Interviewer: The target is phosphoribosylpyrophosphate synthetase from Pontibacter.

Target sequence: MPSYSTLQEAIAALREQGFTHTFIIQNKQIFCPDREQTINPEQLTLLERHPIADPQLGQRELYGFRTHDGALALMTNTYAEYEPEVFENIFSRCVHHTTRRA

Starting minibinder sequence: NKSIEEFLKSPAFRKFVRKKIEKLLSEKDFRRRLRKMSKLGRLAYLKQEVLDNIPTKGFSREERRLVAKFIKKFFKKNRKEILKAIEKALKKQ

Designer: All the structures and binding effects we discuss are computed predictions, not measurements.

Interviewer: The binder's loop residue K57 rests against target G58 and forms a backbone hydrogen bond with target L57. With K57->A, is predicted binding more or less avid?

Designer: About equally avid, so the parent sequence stays. Alanine touches target Q56 and bonds to its backbone instead, which suggests the loop can manage without lysine.

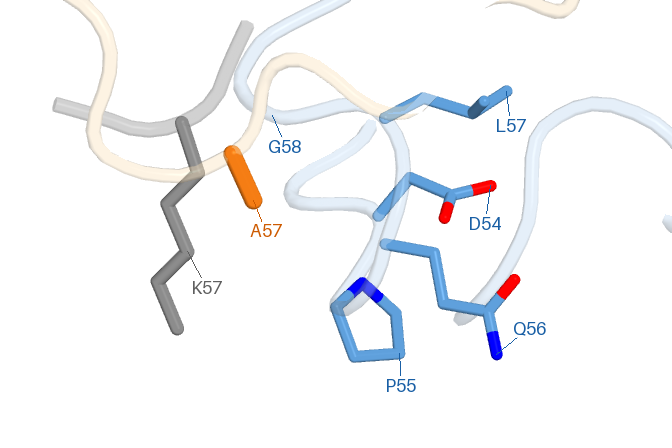
K57->A beside target Q56, L57 and G58, with the old side chain gray, the new one orange and target residues blue. The close-ups each come from a single predicted structure, whose polar contacts are dashed; the text goes by what most predictions agree on, which may be fewer bonds.

Interviewer: Binder Q48, in helix 4, lies against target I24 and hydrogen-bonds to T76. Could Q48->L weaken the interaction?

Designer: Yes, it is predicted to. Leucine keeps the I24 contact but has no polar tip to offer the threonine, which probably contributes to the loss.

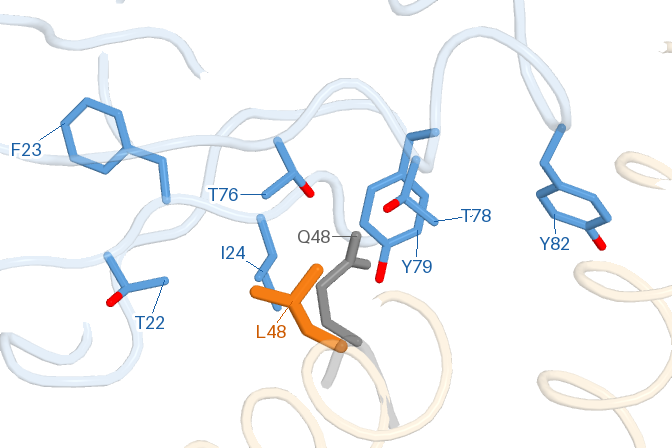
Q48->L with target I24, T76 and T78.

Interviewer: Had Q48->K been chosen for that spot by target I24 and T76, would the binder hold more firmly?

Designer: No, far less firmly in the prediction. No reliable bound arrangement emerges, so I can't describe new contacts. A long, charged side chain may fit poorly here.

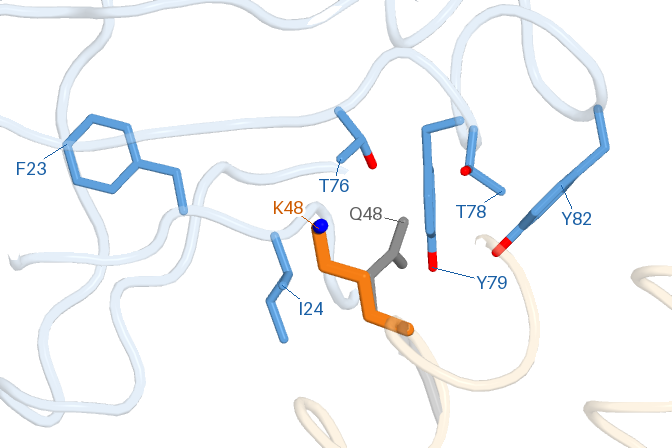
Q48->K overlaid on the parent sequence's pose, near target I24, T76 and T78.

Interviewer: Binder D52 hydrogen-bonds to target T76 and T78 and, through its backbone, to R60. Would D52->N bind better or worse?

Designer: Neither, by prediction, and it isn't kept. Asparagine preserves those bonds and adds packing against target L7 and T78, so the negative charge seems dispensable.

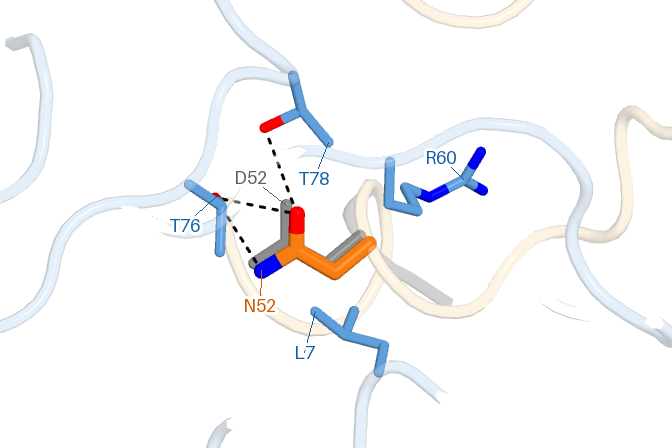
D52->N with target L7, R60, T76 and T78.

Interviewer: Binder K36, in helix 3, only grazes target D34. Does K36->R strengthen binding?

Designer: No, computed binding stays about the same. Arginine remains just as peripheral, probably too distant to pair usefully with the aspartate.

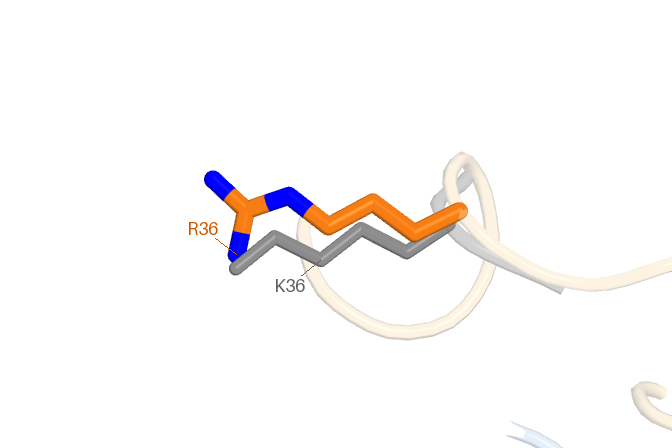
K36->R, with no target residue near enough to draw.

Interviewer: Back at binder K57, beside target L57 and G58, is K57->H more or less avid?

Designer: It is predicted to be equally avid. Histidine merely brushes the target loop from D54 to G58, so even looser contact here seems to cost little.

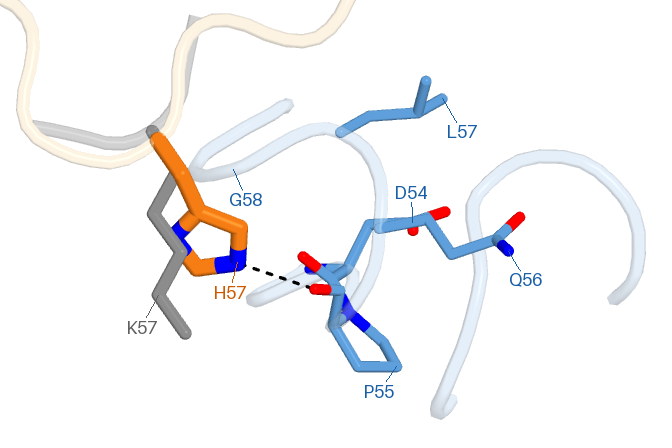
K57->H alongside target residues D54 to G58.

Interviewer: Could K57->G, removing the side chain next to target G58 entirely, weaken the interaction?

Designer: Unlikely; it is expected to stay similar. The G58 packing goes, but the bond to target L57 survives, since it needs only backbone atoms.

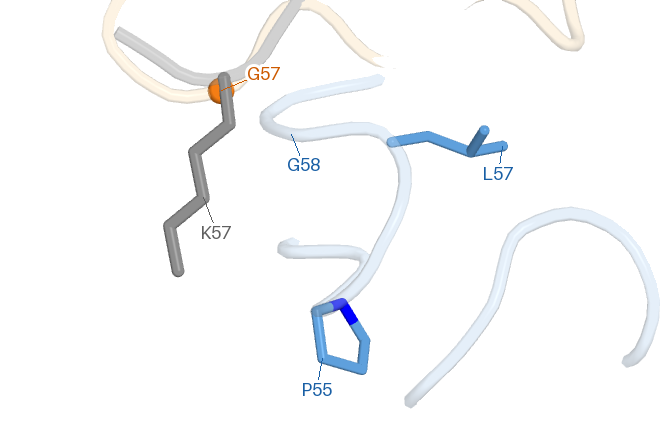
K57->G with target P55, L57 and G58.

Interviewer: The parent sequence still has Q48 against target I24 and T76. Would Q48->E give a firmer hold?

Designer: No, a much weaker one is predicted. Glutamate touches I24 but loses the T76 bond, and binder D52 and I54 lose their backbone bonds to target R60, despite new contacts with Y82. Glutamate has glutamine's shape, but it is charged and cannot donate a hydrogen bond. This site appears to want the neutral amide.

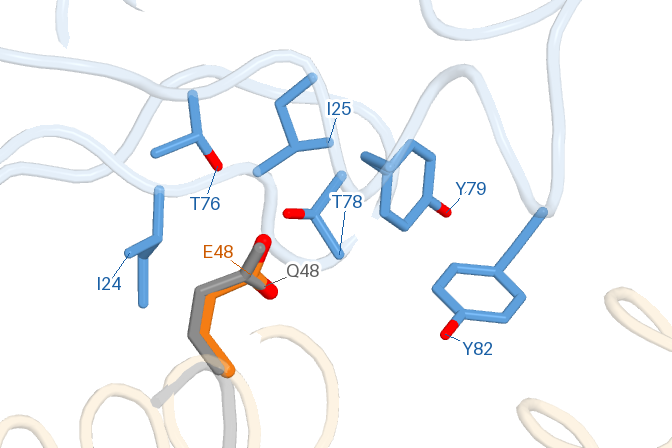
Q48->E with target I24, T76, T78 and Y82.

Interviewer: Binder P55, in the loop after helix 4, hardly reaches target Q56 and L57. Would P55->M bind better or worse?

Designer: Worse, the prediction says. Methionine meets target Y82 and makes a backbone bond to R60, but binder Q48 loses its bond to T76, and binder D52 its bond to R60. Proline's rigidity may help position the neighboring residues.

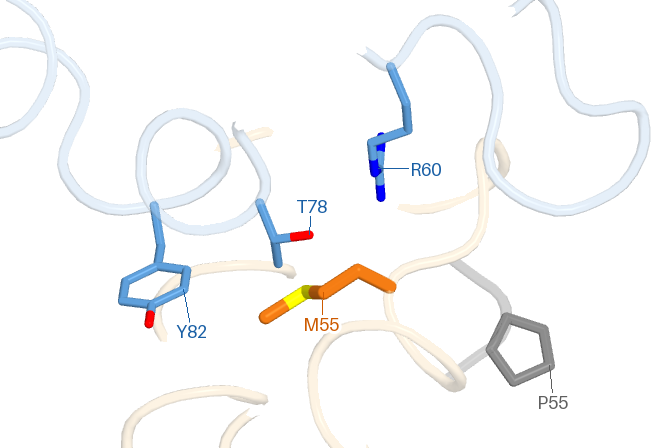
P55->M near target R60, T78 and Y82, with the old binder overlaid on the new pose.

Interviewer: Does K57->F, putting an aromatic ring where lysine meets target L57 and G58, strengthen binding?

Designer: No, modelled binding is about unchanged. Phenylalanine lies along target P55 through G58, without the backbone bond to L57. Broader packing here apparently brings no net gain.

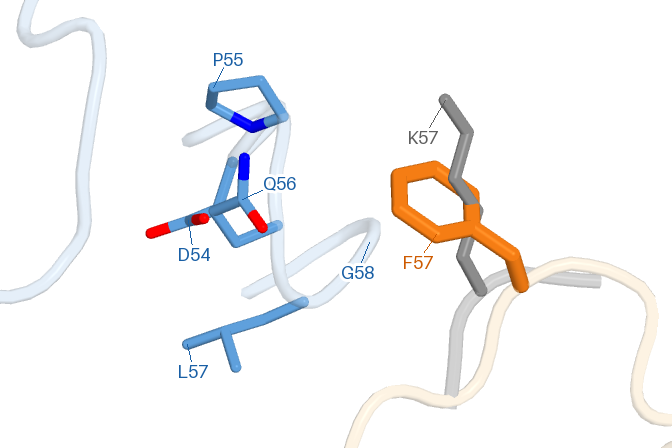
K57->F alongside target residues D54 to G58.

Interviewer: What about D52->L, where the aspartate bonds to target T76, T78 and R60? More or less avid?

Designer: Equally avid by prediction, so the parent sequence stands. Leucine keeps the backbone bond to R60 and packs against target L7 and T76. Its threonine bonds are gone, as is binder Q48's bond to T76. Hydrophobic contact may compensate, and that Q48 bond alone probably doesn't explain glutamine's value.

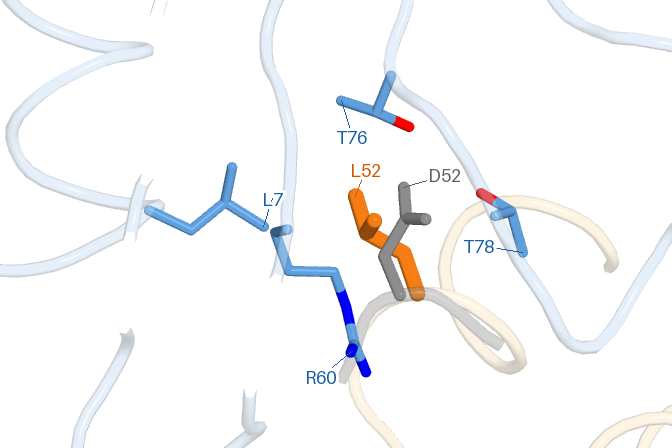
D52->L with target L7, R60, T76 and T78.

Interviewer: Binder G41, in helix 4, makes only faint contact with target F31 and P33. Could G41->N weaken the interaction?

Designer: Unlikely; it is predicted to strengthen it, and this design becomes the parent sequence. Asparagine settles against both F31 and P33, though binder S38 no longer packs against target E36. It probably fills space that glycine leaves empty.

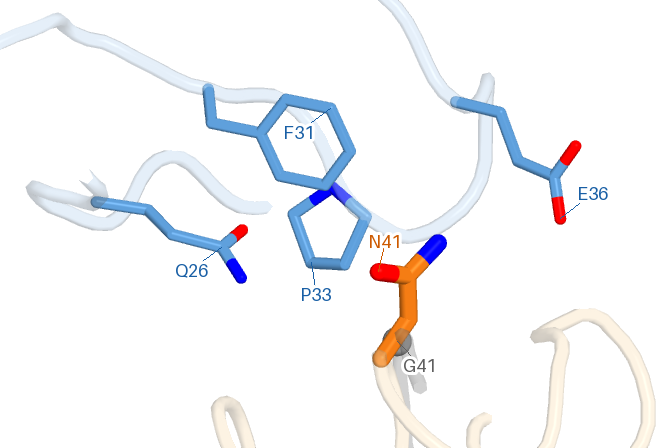
G41->N with target Q26, F31, P33 and E36.

Interviewer: Binder N53 sits just within reach of target Q8 and L57. Had N53->L been chosen, would the hold be firmer?

Designer: No, the expected hold is about the same, and it isn't carried forward. Leucine also only skims those residues, so it likely buries little extra surface.

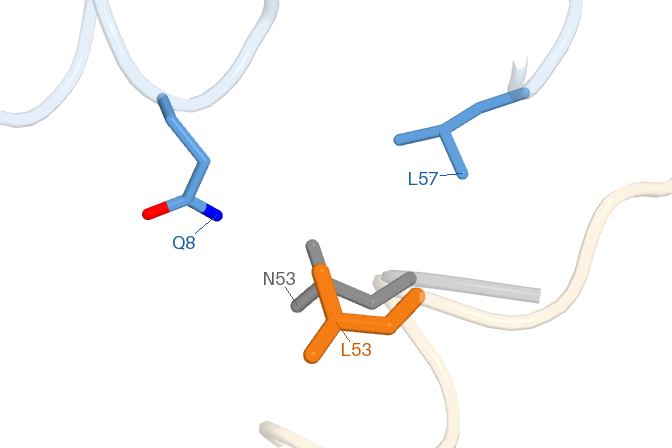
N53->L with target Q8 and L57.

Interviewer: Binder Y45, in helix 4, leans on target T22. Would Y45->D bind better or worse?

Designer: Far worse, as modelled. Aspartate scarcely reaches target T22, I24 or P33. The likely cost is losing a broad ring and placing a charge near a largely nonpolar patch.

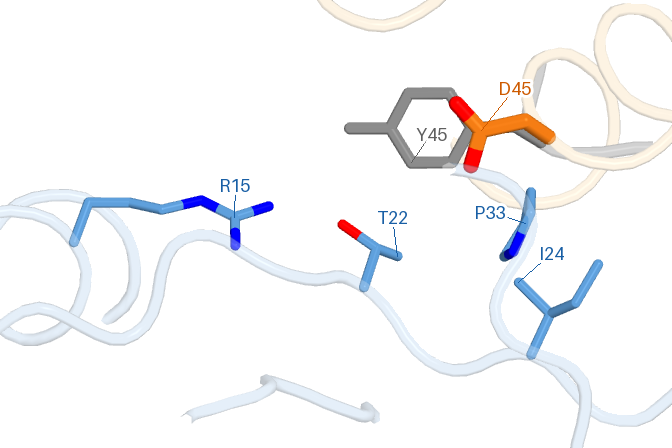
Y45->D with target T22, I24 and P33.

Interviewer: In the current parent sequence, binder K72 in helix 5 rests on target Y82. Does K72->H strengthen binding?

Designer: Yes, predicted binding improves, and H72 joins N41 in the parent sequence. Histidine contacts both Y79 and Y82, and its flat ring plausibly suits these tyrosines. Elsewhere, binder Q48 gains a hydrogen bond to target T78, binder Y45 reaches P33, and binder S38 gains a backbone bond to E36, so the benefit may be spread out.

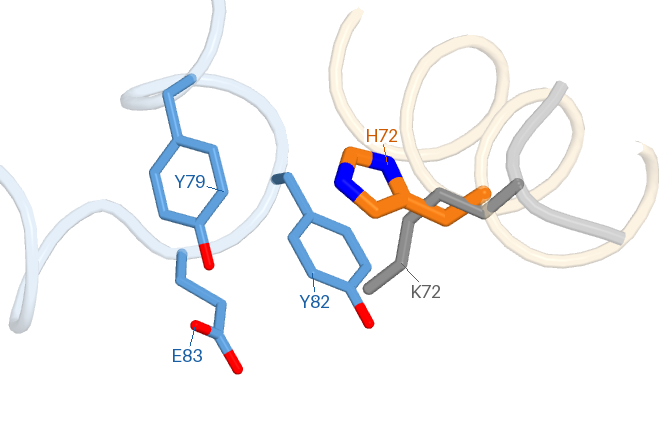
K72->H with target Y79, Y82 and E83.

Interviewer: Nearby, binder A68 sits against target E81 and Y82. Is A68->R more or less avid?

Designer: Much less avid in the prediction. Arginine contacts Y79 and Y82 without pairing with E81, and binder Q48 and L51 lose their contacts with target T78. I infer that its bulk disturbs a close fit that alanine allows.

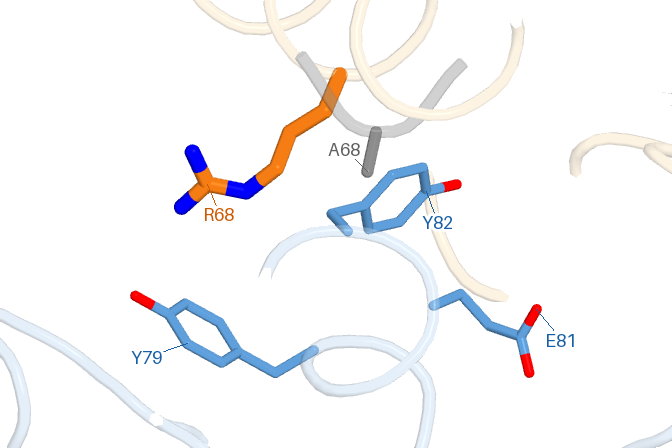
A68->R with target Y79, E81 and Y82.

Interviewer: Binder L51, in helix 4, packs against target T78. Could L51->V weaken the interaction?

Designer: Yes, a large loss is predicted. Valine still touches T78, but binder Q48 loses its bond there, A68 loses contact with target E81, and H72 with target Y79. Being shorter and branched nearer the backbone, valine may seat both helices less well.

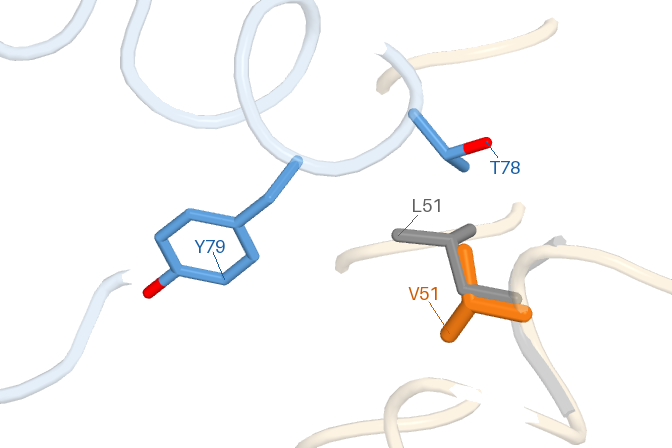
L51->V with target T78 and Y79.

Interviewer: Binder K69, in helix 5, lies against target Y82. Would choosing K69->S give a firmer hold?

Designer: No, a less firm one is expected. Serine makes only glancing contact with Y82. Lysine's long hydrocarbon stem probably covers the tyrosine in a way serine cannot.

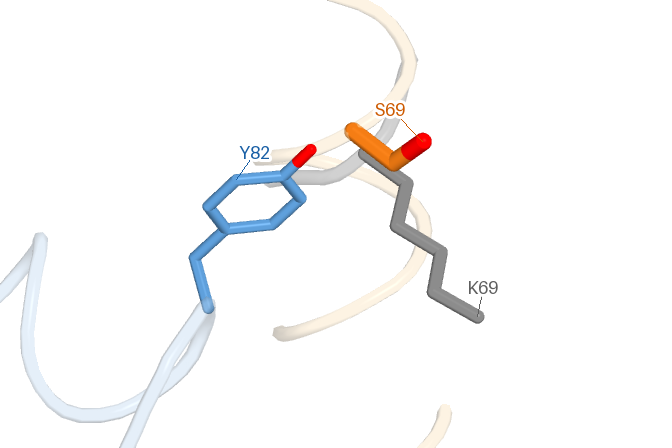
K69->S with target Y82.

Interviewer: With N41 and H72 present, binder K57 touches target G58 and bonds to the backbones of target P55 and L57. Would K57->G now bind better or worse?

Designer: Neither; predicted binding is similar, and lysine stays. Glycine retains only the backbone bond to L57, again suggesting that this side chain matters little.

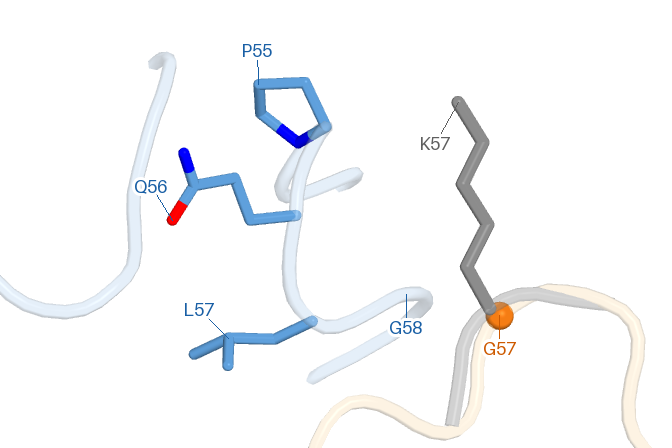
K57->G with target P55, Q56, L57 and G58.

Interviewer: Which design is best overall?

Designer: The one carrying G41->N and K72->H. It is predicted to bind far better than the starting design, with a confidently modelled interface.

Final sequence: NKSIEEFLKSPAFRKFVRKKIEKLLSEKDFRRRLRKMSKLNRLAYLKQEVLDNIPTKGFSREERRLVAKFIHKFFKKNRKEILKAIEKALKKQ

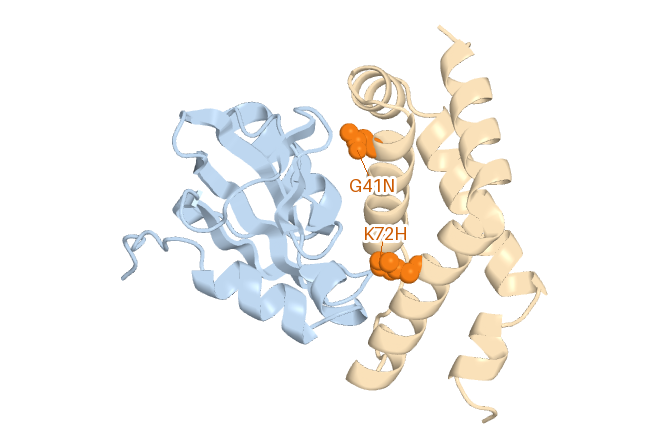
The final complex, with the target pale blue, the binder pale orange and the side chains changed from the start as orange spheres.

Interviewer: What does this target want from a binder?

Designer: The predictions favor a close fit along binder helices 4 and 5. In helix 4, they favor asparagine over glycine at 41, against target F31 and P33, and a broad ring at 45, over target T22 and P33. Position 48 does best with neutral glutamine, which packs against target I24 and bonds to T76 and T78. Position 51 needs leucine's reach and shape beside T78.

In helix 5, they favor covering the target's tyrosines: a small alanine at 68 and a long lysine at 69 against Y82, and histidine at 72 against Y79 and Y82. Between the helices, they favor keeping proline at 55, in a stretch whose backbone bonds to target R60 and L57.

The tested swaps at binder positions 36, 52, 53 and 57 change predicted binding little. The predictions disfavor either charge or leucine at 48, aspartate at 45, methionine at 55, arginine's bulk at 68, and shorter side chains at 51 and 69.